The starting design is an 80-residue minibinder that lays its first two helices against a UDP-glucose/GDP-mannose dehydrogenase family protein from Sphingomonas. None of the binders here has been made or tested, and structures and outcomes alike are computed.

Target sequence: MNDGMAKWVAKDVHDWHKTGAGRILVLGLAFKQDVPDLRNSKIADLIAAFRNLGHQVDVHDPIVSPAEALREHGLEMILAPSDTYDLIVLAVPHRELLREFGRFAKLLATGGSIVDLKNALATSGQTPAGVKLWTM

Starting binder: FSEEYKREVKEKMLKAVEDAIELVKELKDPEFGKALAQYFARQFKEQLGLRKVYEKFKKMIDEGKSAEEVLKAMLEFLKQ

Structure prediction before any mutation:
Amino acid sequence: MNDGMAKWVAKDVHDWHKTGAGRILVLGLAFKQDVPDLRNSKIADLIAAFRNLGHQVDVHDPIVSPAEALREHGLEMILAPSDTYDLIVLAVPHRELLREFGRFAKLLATGGSIVDLKNALATSGQTPAGVKLWTM
Amino acid sequence: FSEEYKREVKEKMLKAVEDAIELVKELKDPEFGKALAQYFARQFKEQLGLRKVYEKFKKMIDEGKSAEEVLKAMLEFLKQ
Repeated sequence: MNDGMAKWVAKDVHDWHKTGAGRILVLGLAFKQDVPDLRNSKIADLIAAFRNLGHQVDVHDPIVSPAEALREHGLEMILAPSDTYDLIVLAVPHRELLREFGRFAKLLATGGSIVDLKNALATSGQTPAGVKLWTM
Repeated sequence: FSEEYKREVKEKMLKAVEDAIELVKELKDPEFGKALAQYFARQFKEQLGLRKVYEKFKKMIDEGKSAEEVLKAMLEFLKQ
């Protein structure tokens, strides 16, 4: 995902969701699924694009150290999400994130939506019932 | 939030601080170390609700203690 793609995704999700600026939880910051490497990750660009649209964005990645996220991208990760979110974005579908996805889904506000960048929820049979889903 | 959740956060924070200490020792970059210590200090307030503990570590940082020293003090606190 290059800069243009990140801006396009953020804009398309924003317009599709239609509730204006809100709180977003981004799951996954690593470059590749199940590898704790942040080099060349474009998820930082996506986070910036959502923030430029006025959203408050928390990012969580259980296999990446907070120190590395700060060093590589200047990003402060949240260690354990507990707030309510208007959008939950599954950006990098680490196995731990998929295994715990039901827990993250419970953090959705009423009328909240899920963004599945890599269509991982359908592939794993975890597509939530009754929740709007955005995919590429 | 449940006591189970707070314990989970404390455990994640402990591991993250251990990793941070190793990175600070490796990089030897005082400005980055300070930013990292400030990040972790805020997590005591934001994630654990421990405002007085946050103020303690913030004071150490503001007094110019090294990032390694501050992070080690945080680690000691988290192990209690």

On binder helix 1, Tyr5, Lys12 and Met13 meet the target loop at Leu79 and Ala80, and Glu8 forms a salt bridge with target Arg103. Binder Leu23 and Leu27, with Phe32 and Leu36 of helix 2, cover a target helix at Ala67, Leu70 and Arg71. Further along helix 2, Tyr39, Arg42 and Gln47 follow the target loop from Glu76 to Ile78. Replacements are always in the binder, and each variant is compared with the template, the best design so far.

With Lys12Asp + Tyr39Glu + Gln47Arg, predicted affinity falls sharply. In the template, Lys12 and Tyr39 hydrogen-bond to the target backbone at Leu79 and Met77, and Gln47 rests on target Ile78. The variant cannot be placed reliably, but two new acids facing backbone carbonyls and target Glu76 are a plausible cause.

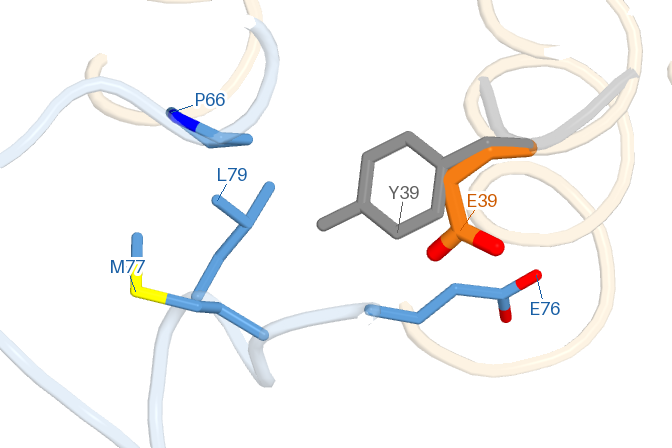
Tyr39Glu, laid onto the template's pose near target Pro66, Glu76 and Met77, with the old side chain gray, the new one orange and target residues blue. The close-ups each come from a single predicted structure, whose polar contacts are dashed; a bond that most other predictions lack is treated as absent in the text.

Phe1Ile + Tyr5Phe + Leu27Ile is predicted to be harmless, and the template stays. The N-terminal residue leaves target Ser82, while Ile27 still meets target Arg71. Phe5 keeps its ring against target Ala80 and Ser82 without the tyrosine's hydrogen bond, which suggests that this bond matters little.

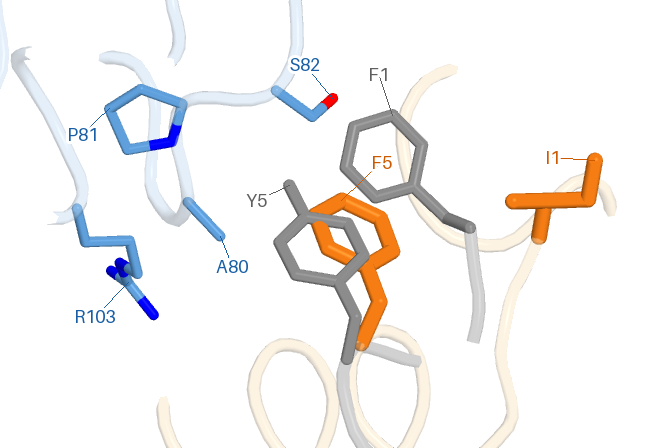
Tyr5Phe and Phe1Ile beside target Ala80, Ser82 and Arg103.

Ala20Asn, in helix 1, ranks lower. The alanine only grazes target Ala67, and the variant has no dependable pose. A larger, polar amide may fit poorly where the two helices come close.

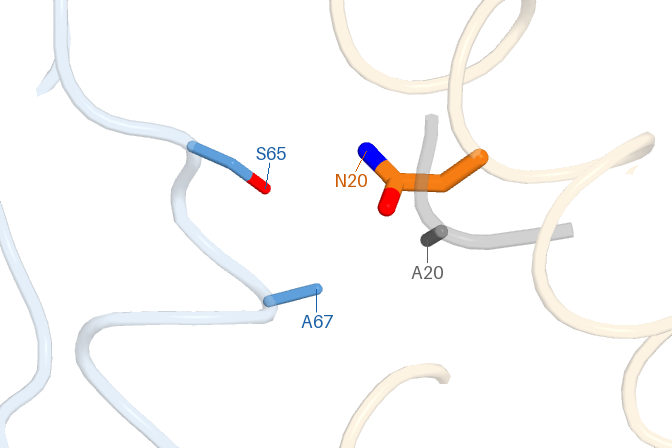
Ala20Asn near target Ser65 and Ala67.

Phe1Met + Val9Leu + Leu27Phe comes out behind in the prediction. Leu9 in helix 1 reaches target Ala80 more fully than valine, and Phe27 stays on target Arg71. However, Met1 and Tyr5 lose target Ser82, Tyr5 loses its hydrogen bond, and Glu8 parts from target Arg103. The added bulk may be displacing the start of the helix.

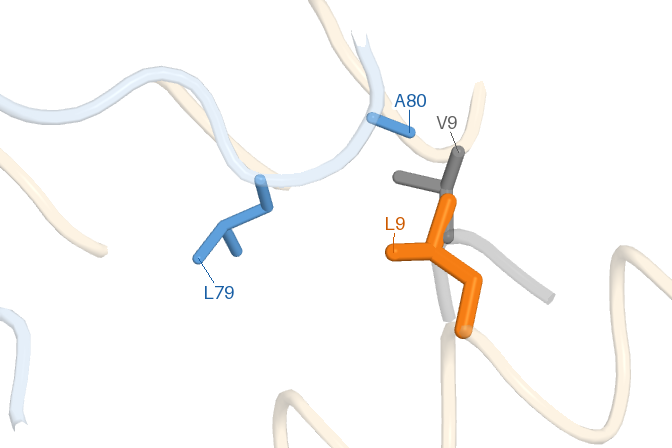
Val9Leu with target Leu79 and Ala80.

Predicted affinity rises with Met13Ala + Lys28Gly, which becomes the template. Ala13 gives up most of methionine's contact with target Leu79, and loop position 28 is off the interface in either form. Binder Tyr5 leaves target Ala80 and Ser82, while Phe1 gains target Arg103 and Lys12 pairs with target Glu96. The smaller side chain may let helix 1 settle differently, although glycine could also ease the turn between the helices.

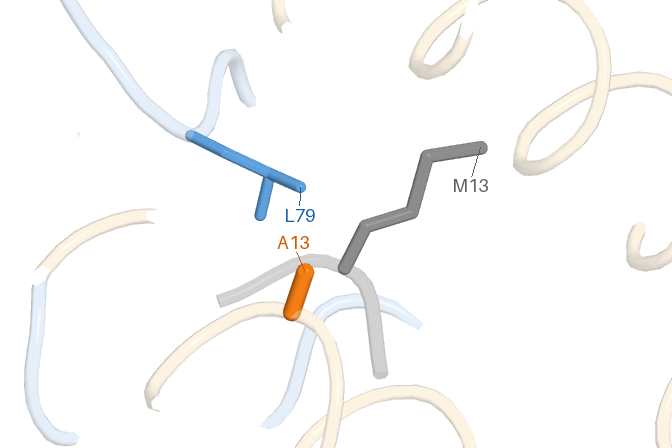
Met13Ala beside target Leu79.

The variant Val9Thr + Ala13Met is predicted to bind more weakly. Thr9 lies on target Ala80 as valine does, and Met13 again presses on target Leu79. Binder Tyr5 returns to Ala80, and both it and Phe1 lose target Arg103. This partial reversal fits a preference for alanine at 13, though the polar threonine may share the cost.

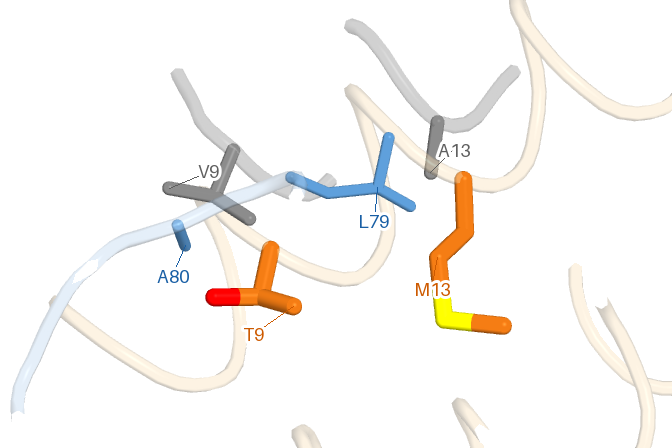
Val9Thr and Ala13Met with target Leu79 and Ala80.

Glu4Ala leaves the ranking essentially unchanged and is not kept. Neither side chain at this early helix 1 position holds a contact with the target. Binder Glu8 moves away from the like charge of target Glu100, with no evident benefit.

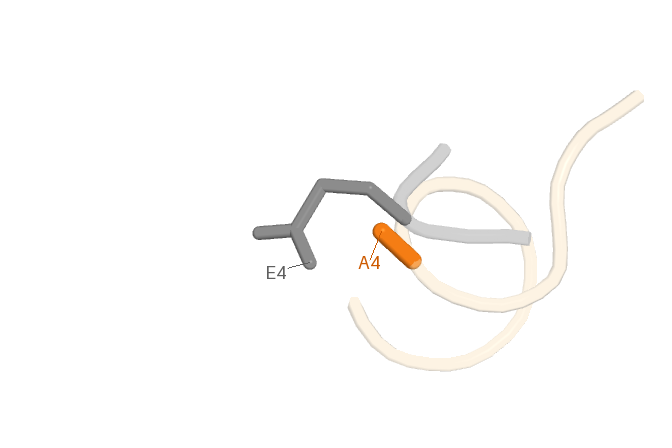
Glu4Ala, with no target residue close enough to be drawn.

Lys12Gln + Phe32Leu + Gln47Glu ranks far lower. No trustworthy pose emerges, so the explanation rests on the template. Glutamine cannot keep Lys12's salt bridge to target Glu96, and leucine offers target Leu70 and Arg71 less surface than Phe32. Gln47 by now hydrogen-bonds to the target backbone at Leu79 and Ala80, and glutamate lacks its donor group.

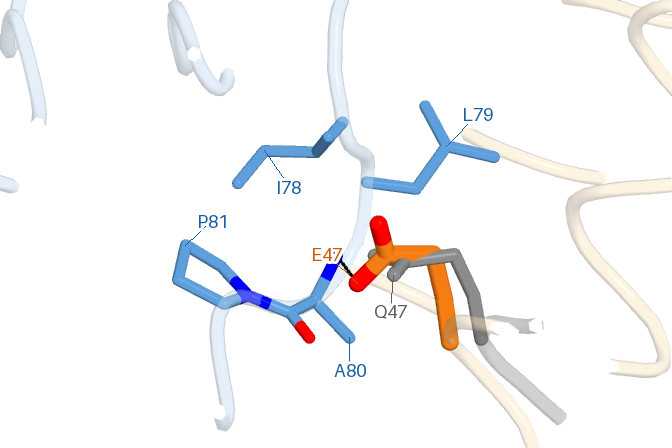
Gln47Glu along target Ile78, Leu79 and Ala80.

In helix 1, Glu8Lys + Asp19Trp is predicted to be very harmful. Lysine puts a positive charge where Glu8 paired with target Arg103, and tryptophan adds a large ring where Asp19 just brushed target Ser65. Either repulsion or crowding could be responsible, as the variant's position is uncertain.

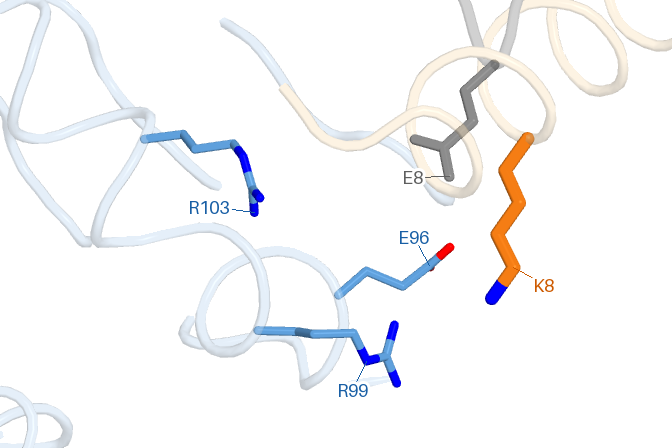
Glu8Lys near target Glu96, Arg99 and Arg103.

Tyr5Phe + Leu27Tyr + Leu36Tyr comes out far behind in the prediction. Its placement is again unresolved. Phe5 was tolerated in an earlier combination, so suspicion falls on the new tyrosines. Leu27 lay on target Arg71 and Leu36 on target Ala67 and Leu70, a close fit that may not admit rings with polar tips.

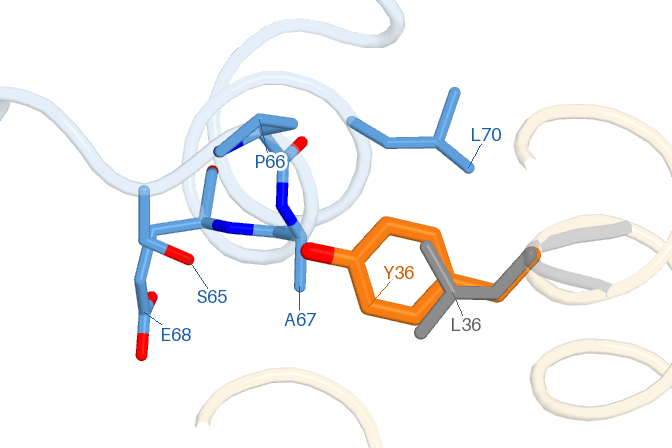
Leu36Tyr, laid onto the template's pose beside target Pro66, Ala67 and Leu70.

Predicted affinity falls with Ser2Asn + Leu23Lys + Gln47Arg. Position 2 stays clear of the target, while Lys23 keeps target Ala67 and Glu68 but loses Arg71. Arg47 trades glutamine's backbone hydrogen bonds for salt bridges to target Asp58 and Asp83, and also approaches the like charge of target Arg23. The new ion pairs apparently do not repay these costs.

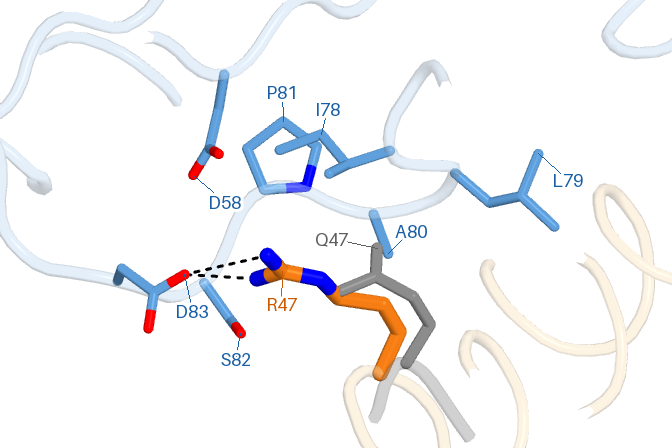
Gln47Arg among target Asp58, Ile78, Ala80 and Asp83.

Ser2Thr + Ala13Gly + Leu23Ile is predicted to bind much more weakly. Thr2 barely reaches target Arg103, and Ile23 loses leucine's contact with target Arg71. Gly13 no longer touches target Leu79, and neither does binder Gln43. Glycine and the branched isoleucine may also make helix 1 less stable.

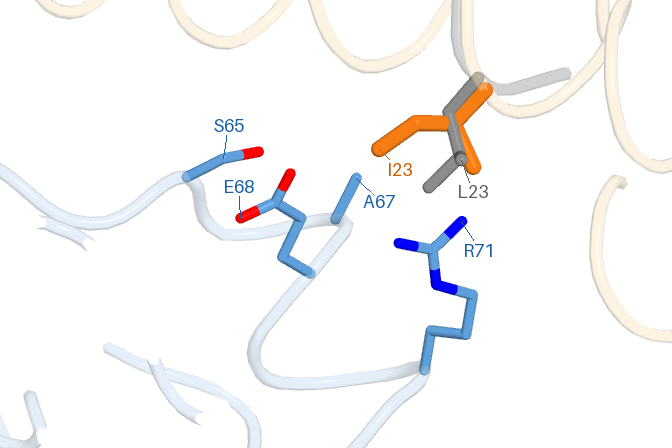
Leu23Ile with target Ala67, Glu68 and Arg71.

Tyr5Trp + Asp19Thr + Tyr39Phe ranks far lower. The first two alter side chains beside target Arg103 and Ser65, and the third removes the hydroxyl that bonds to the backbone of target Met77. That bond may be an anchor, but with three replacements and no reliable pose the cause stays open.

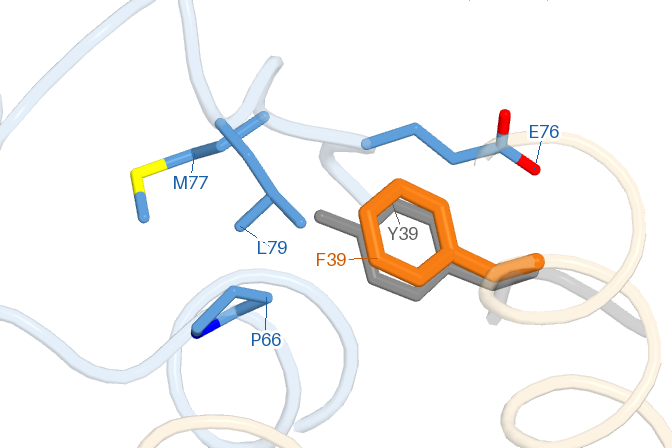
Tyr39Phe beside target Pro66, Glu76 and Met77.

On its own, Gln43Tyr in helix 2 is predicted to be harmful. Both side chains lie against target Leu79, so the contacts do not explain the loss. The rigid ring may be an awkward shape for the space.

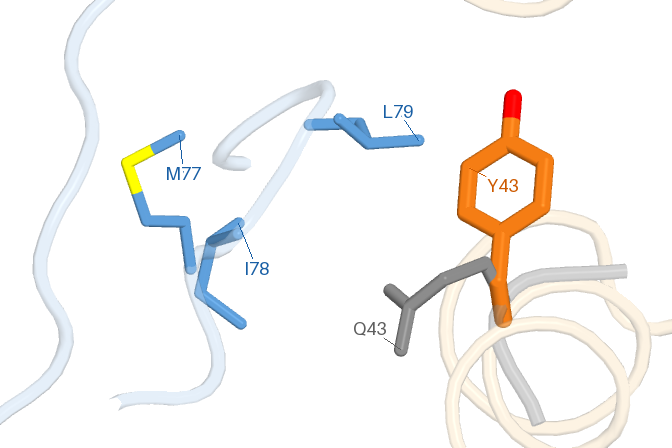
Gln43Tyr next to target Ile78 and Leu79.

Lys12Arg + Gln43Leu + Ser66Pro comes out ahead in the prediction and is carried forward. Arg12 keeps the salt bridge to target Glu96, adds hydrogen bonds to target His60 and the Leu79 backbone, and lies along Leu79, despite nearing the positive Arg103. Leu43 gives Leu79 a nonpolar partner, while the new proline sits in a binder loop away from the target. Binder Tyr5 shifts back to target Ala80 and Ser82. Arginine's several hydrogen-bond donors offer an attractive explanation, but the credit cannot be divided.

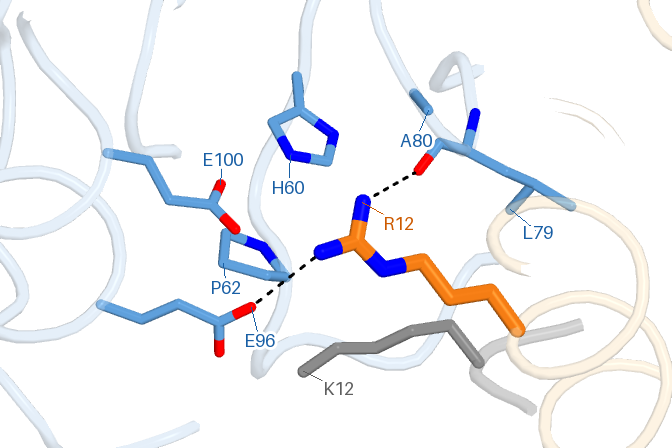
Lys12Arg among target His60, Leu79, Glu96 and Glu100.

The variant Asp19Glu + Phe32Trp is predicted to bind more weakly. The longer Glu19 gains a hydrogen bond to target Ser65. Trp32 keeps target Arg71 but exchanges Leu70 for Ala67, and binder Leu23 loses Arg71. The disturbed packing probably outweighs one exposed hydrogen bond.

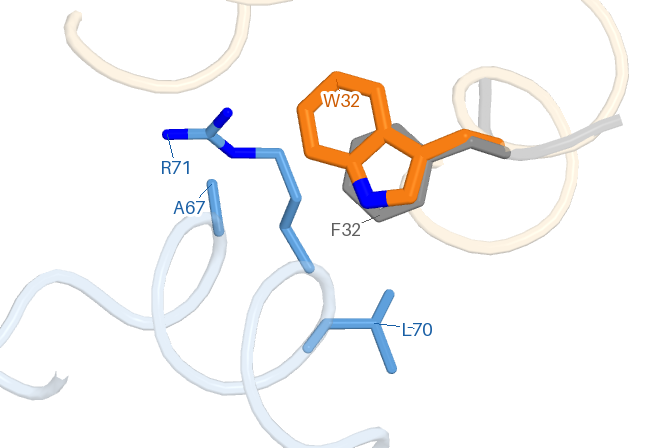
Phe32Trp with target Ala67, Leu70 and Arg71.

Predicted affinity falls steeply with Ala20Met. Methionine only skims target Pro66 and Ala67, adding little to alanine's contact. Since a polar and a nonpolar replacement both lose here, size is the likely problem.

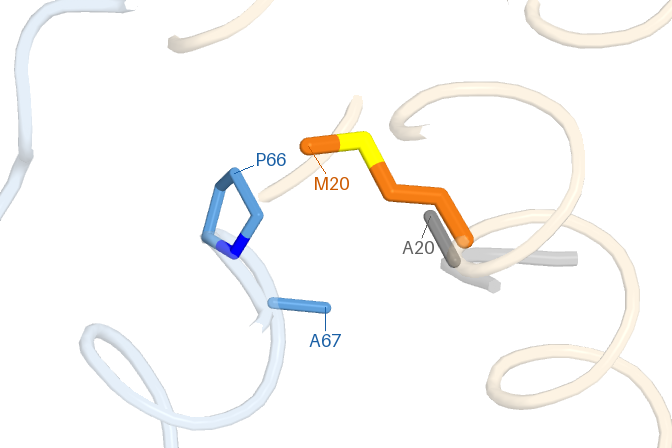
Ala20Met near target Pro66 and Ala67.

Ala35Lys, in helix 2, is predicted to be helpful and enters the template. Alanine scarcely reached target Leu70, whereas lysine lies against it. Binder Leu23 also gains target Glu68, although Tyr5 loses its hydrogen bond. No salt bridge appears, so the benefit may come from lysine's hydrocarbon stem covering the leucine.

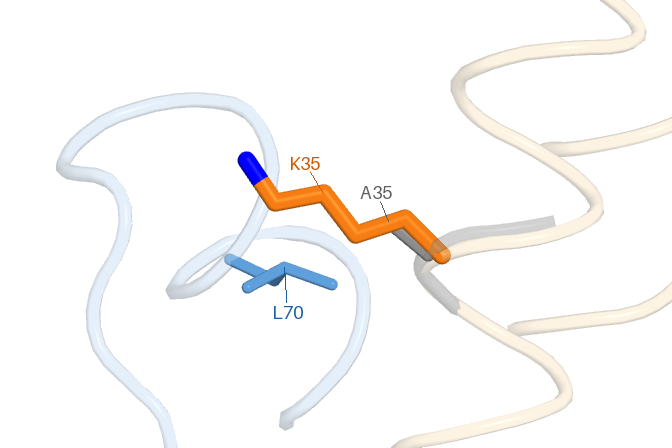
Ala35Lys beside target Leu70.

Glu26Lys + Leu50Glu + Glu76Ala ranks higher and is adopted. These binder positions, in helix 1, a loop and helix 4, have no lasting target contact before or after. The interface does not explain the gain, which might reflect the binder's own stability or charge distribution.

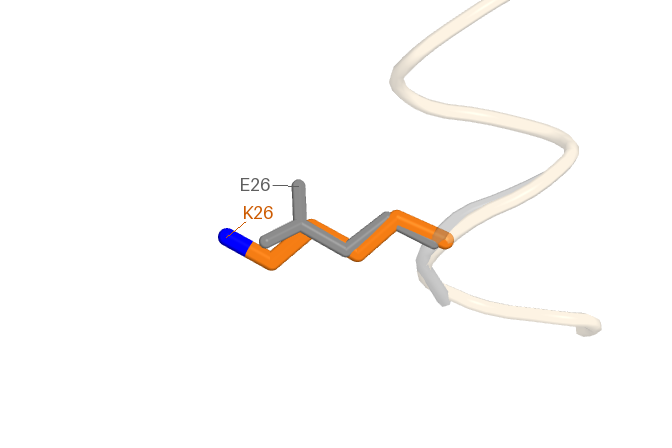
Glu26Lys, with no target residue near enough to be shown.

This variant is the best overall and ranks far above the start, with a confidently predicted interface. It carries Lys12Arg + Met13Ala + Glu26Lys + Lys28Gly + Ala35Lys + Gln43Leu + Leu50Glu + Ser66Pro + Glu76Ala.

Final binder: FSEEYKREVKERALKAVEDAIELVKKLGDPEFGKKLAQYFARLFKEQLGERKVYEKFKKMIDEGKPAEEVLKAMLAFLKQ

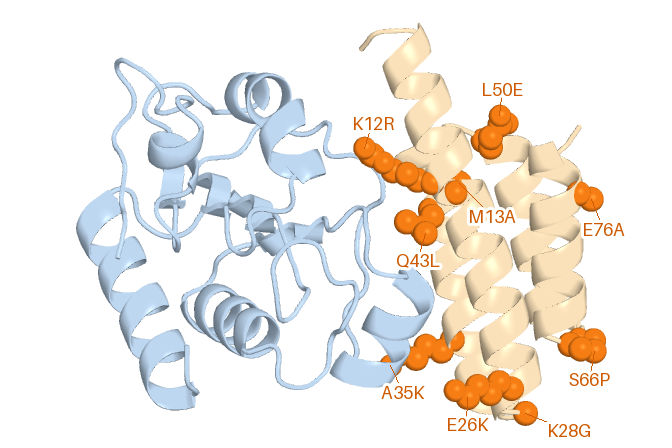
The final complex, with the target pale blue, the binder pale orange and side chains that differ from the start as orange spheres.

The predictions favor a binder that covers the target helix from Pro66 to Arg71 with closely fitting nonpolar groups: Leu23, Leu27, Phe32, Leu36 and the stem of Lys35. Along the target loop, they favor hydrogen-bond donors for the backbone from Met77 to Ala80, supplied by Tyr39, Arg12 and Gln47, with Leu43 against target Leu79. In the final model, charges are matched around this core, with binder Arg12 facing target Glu96 and Glu100, Glu8 facing Arg103, and Arg42 facing Glu76.

They also favor alanine at binder positions 13 and 20. The clearest things to avoid are a larger residue at 20 and tyrosine at 43, each tested alone. Combinations that reverse the charge at 8 or 12, remove the donor at 39 or 47, or replace the side chains at 23, 32 or 36 also rank lower, even when they add a salt bridge or hydrogen bond.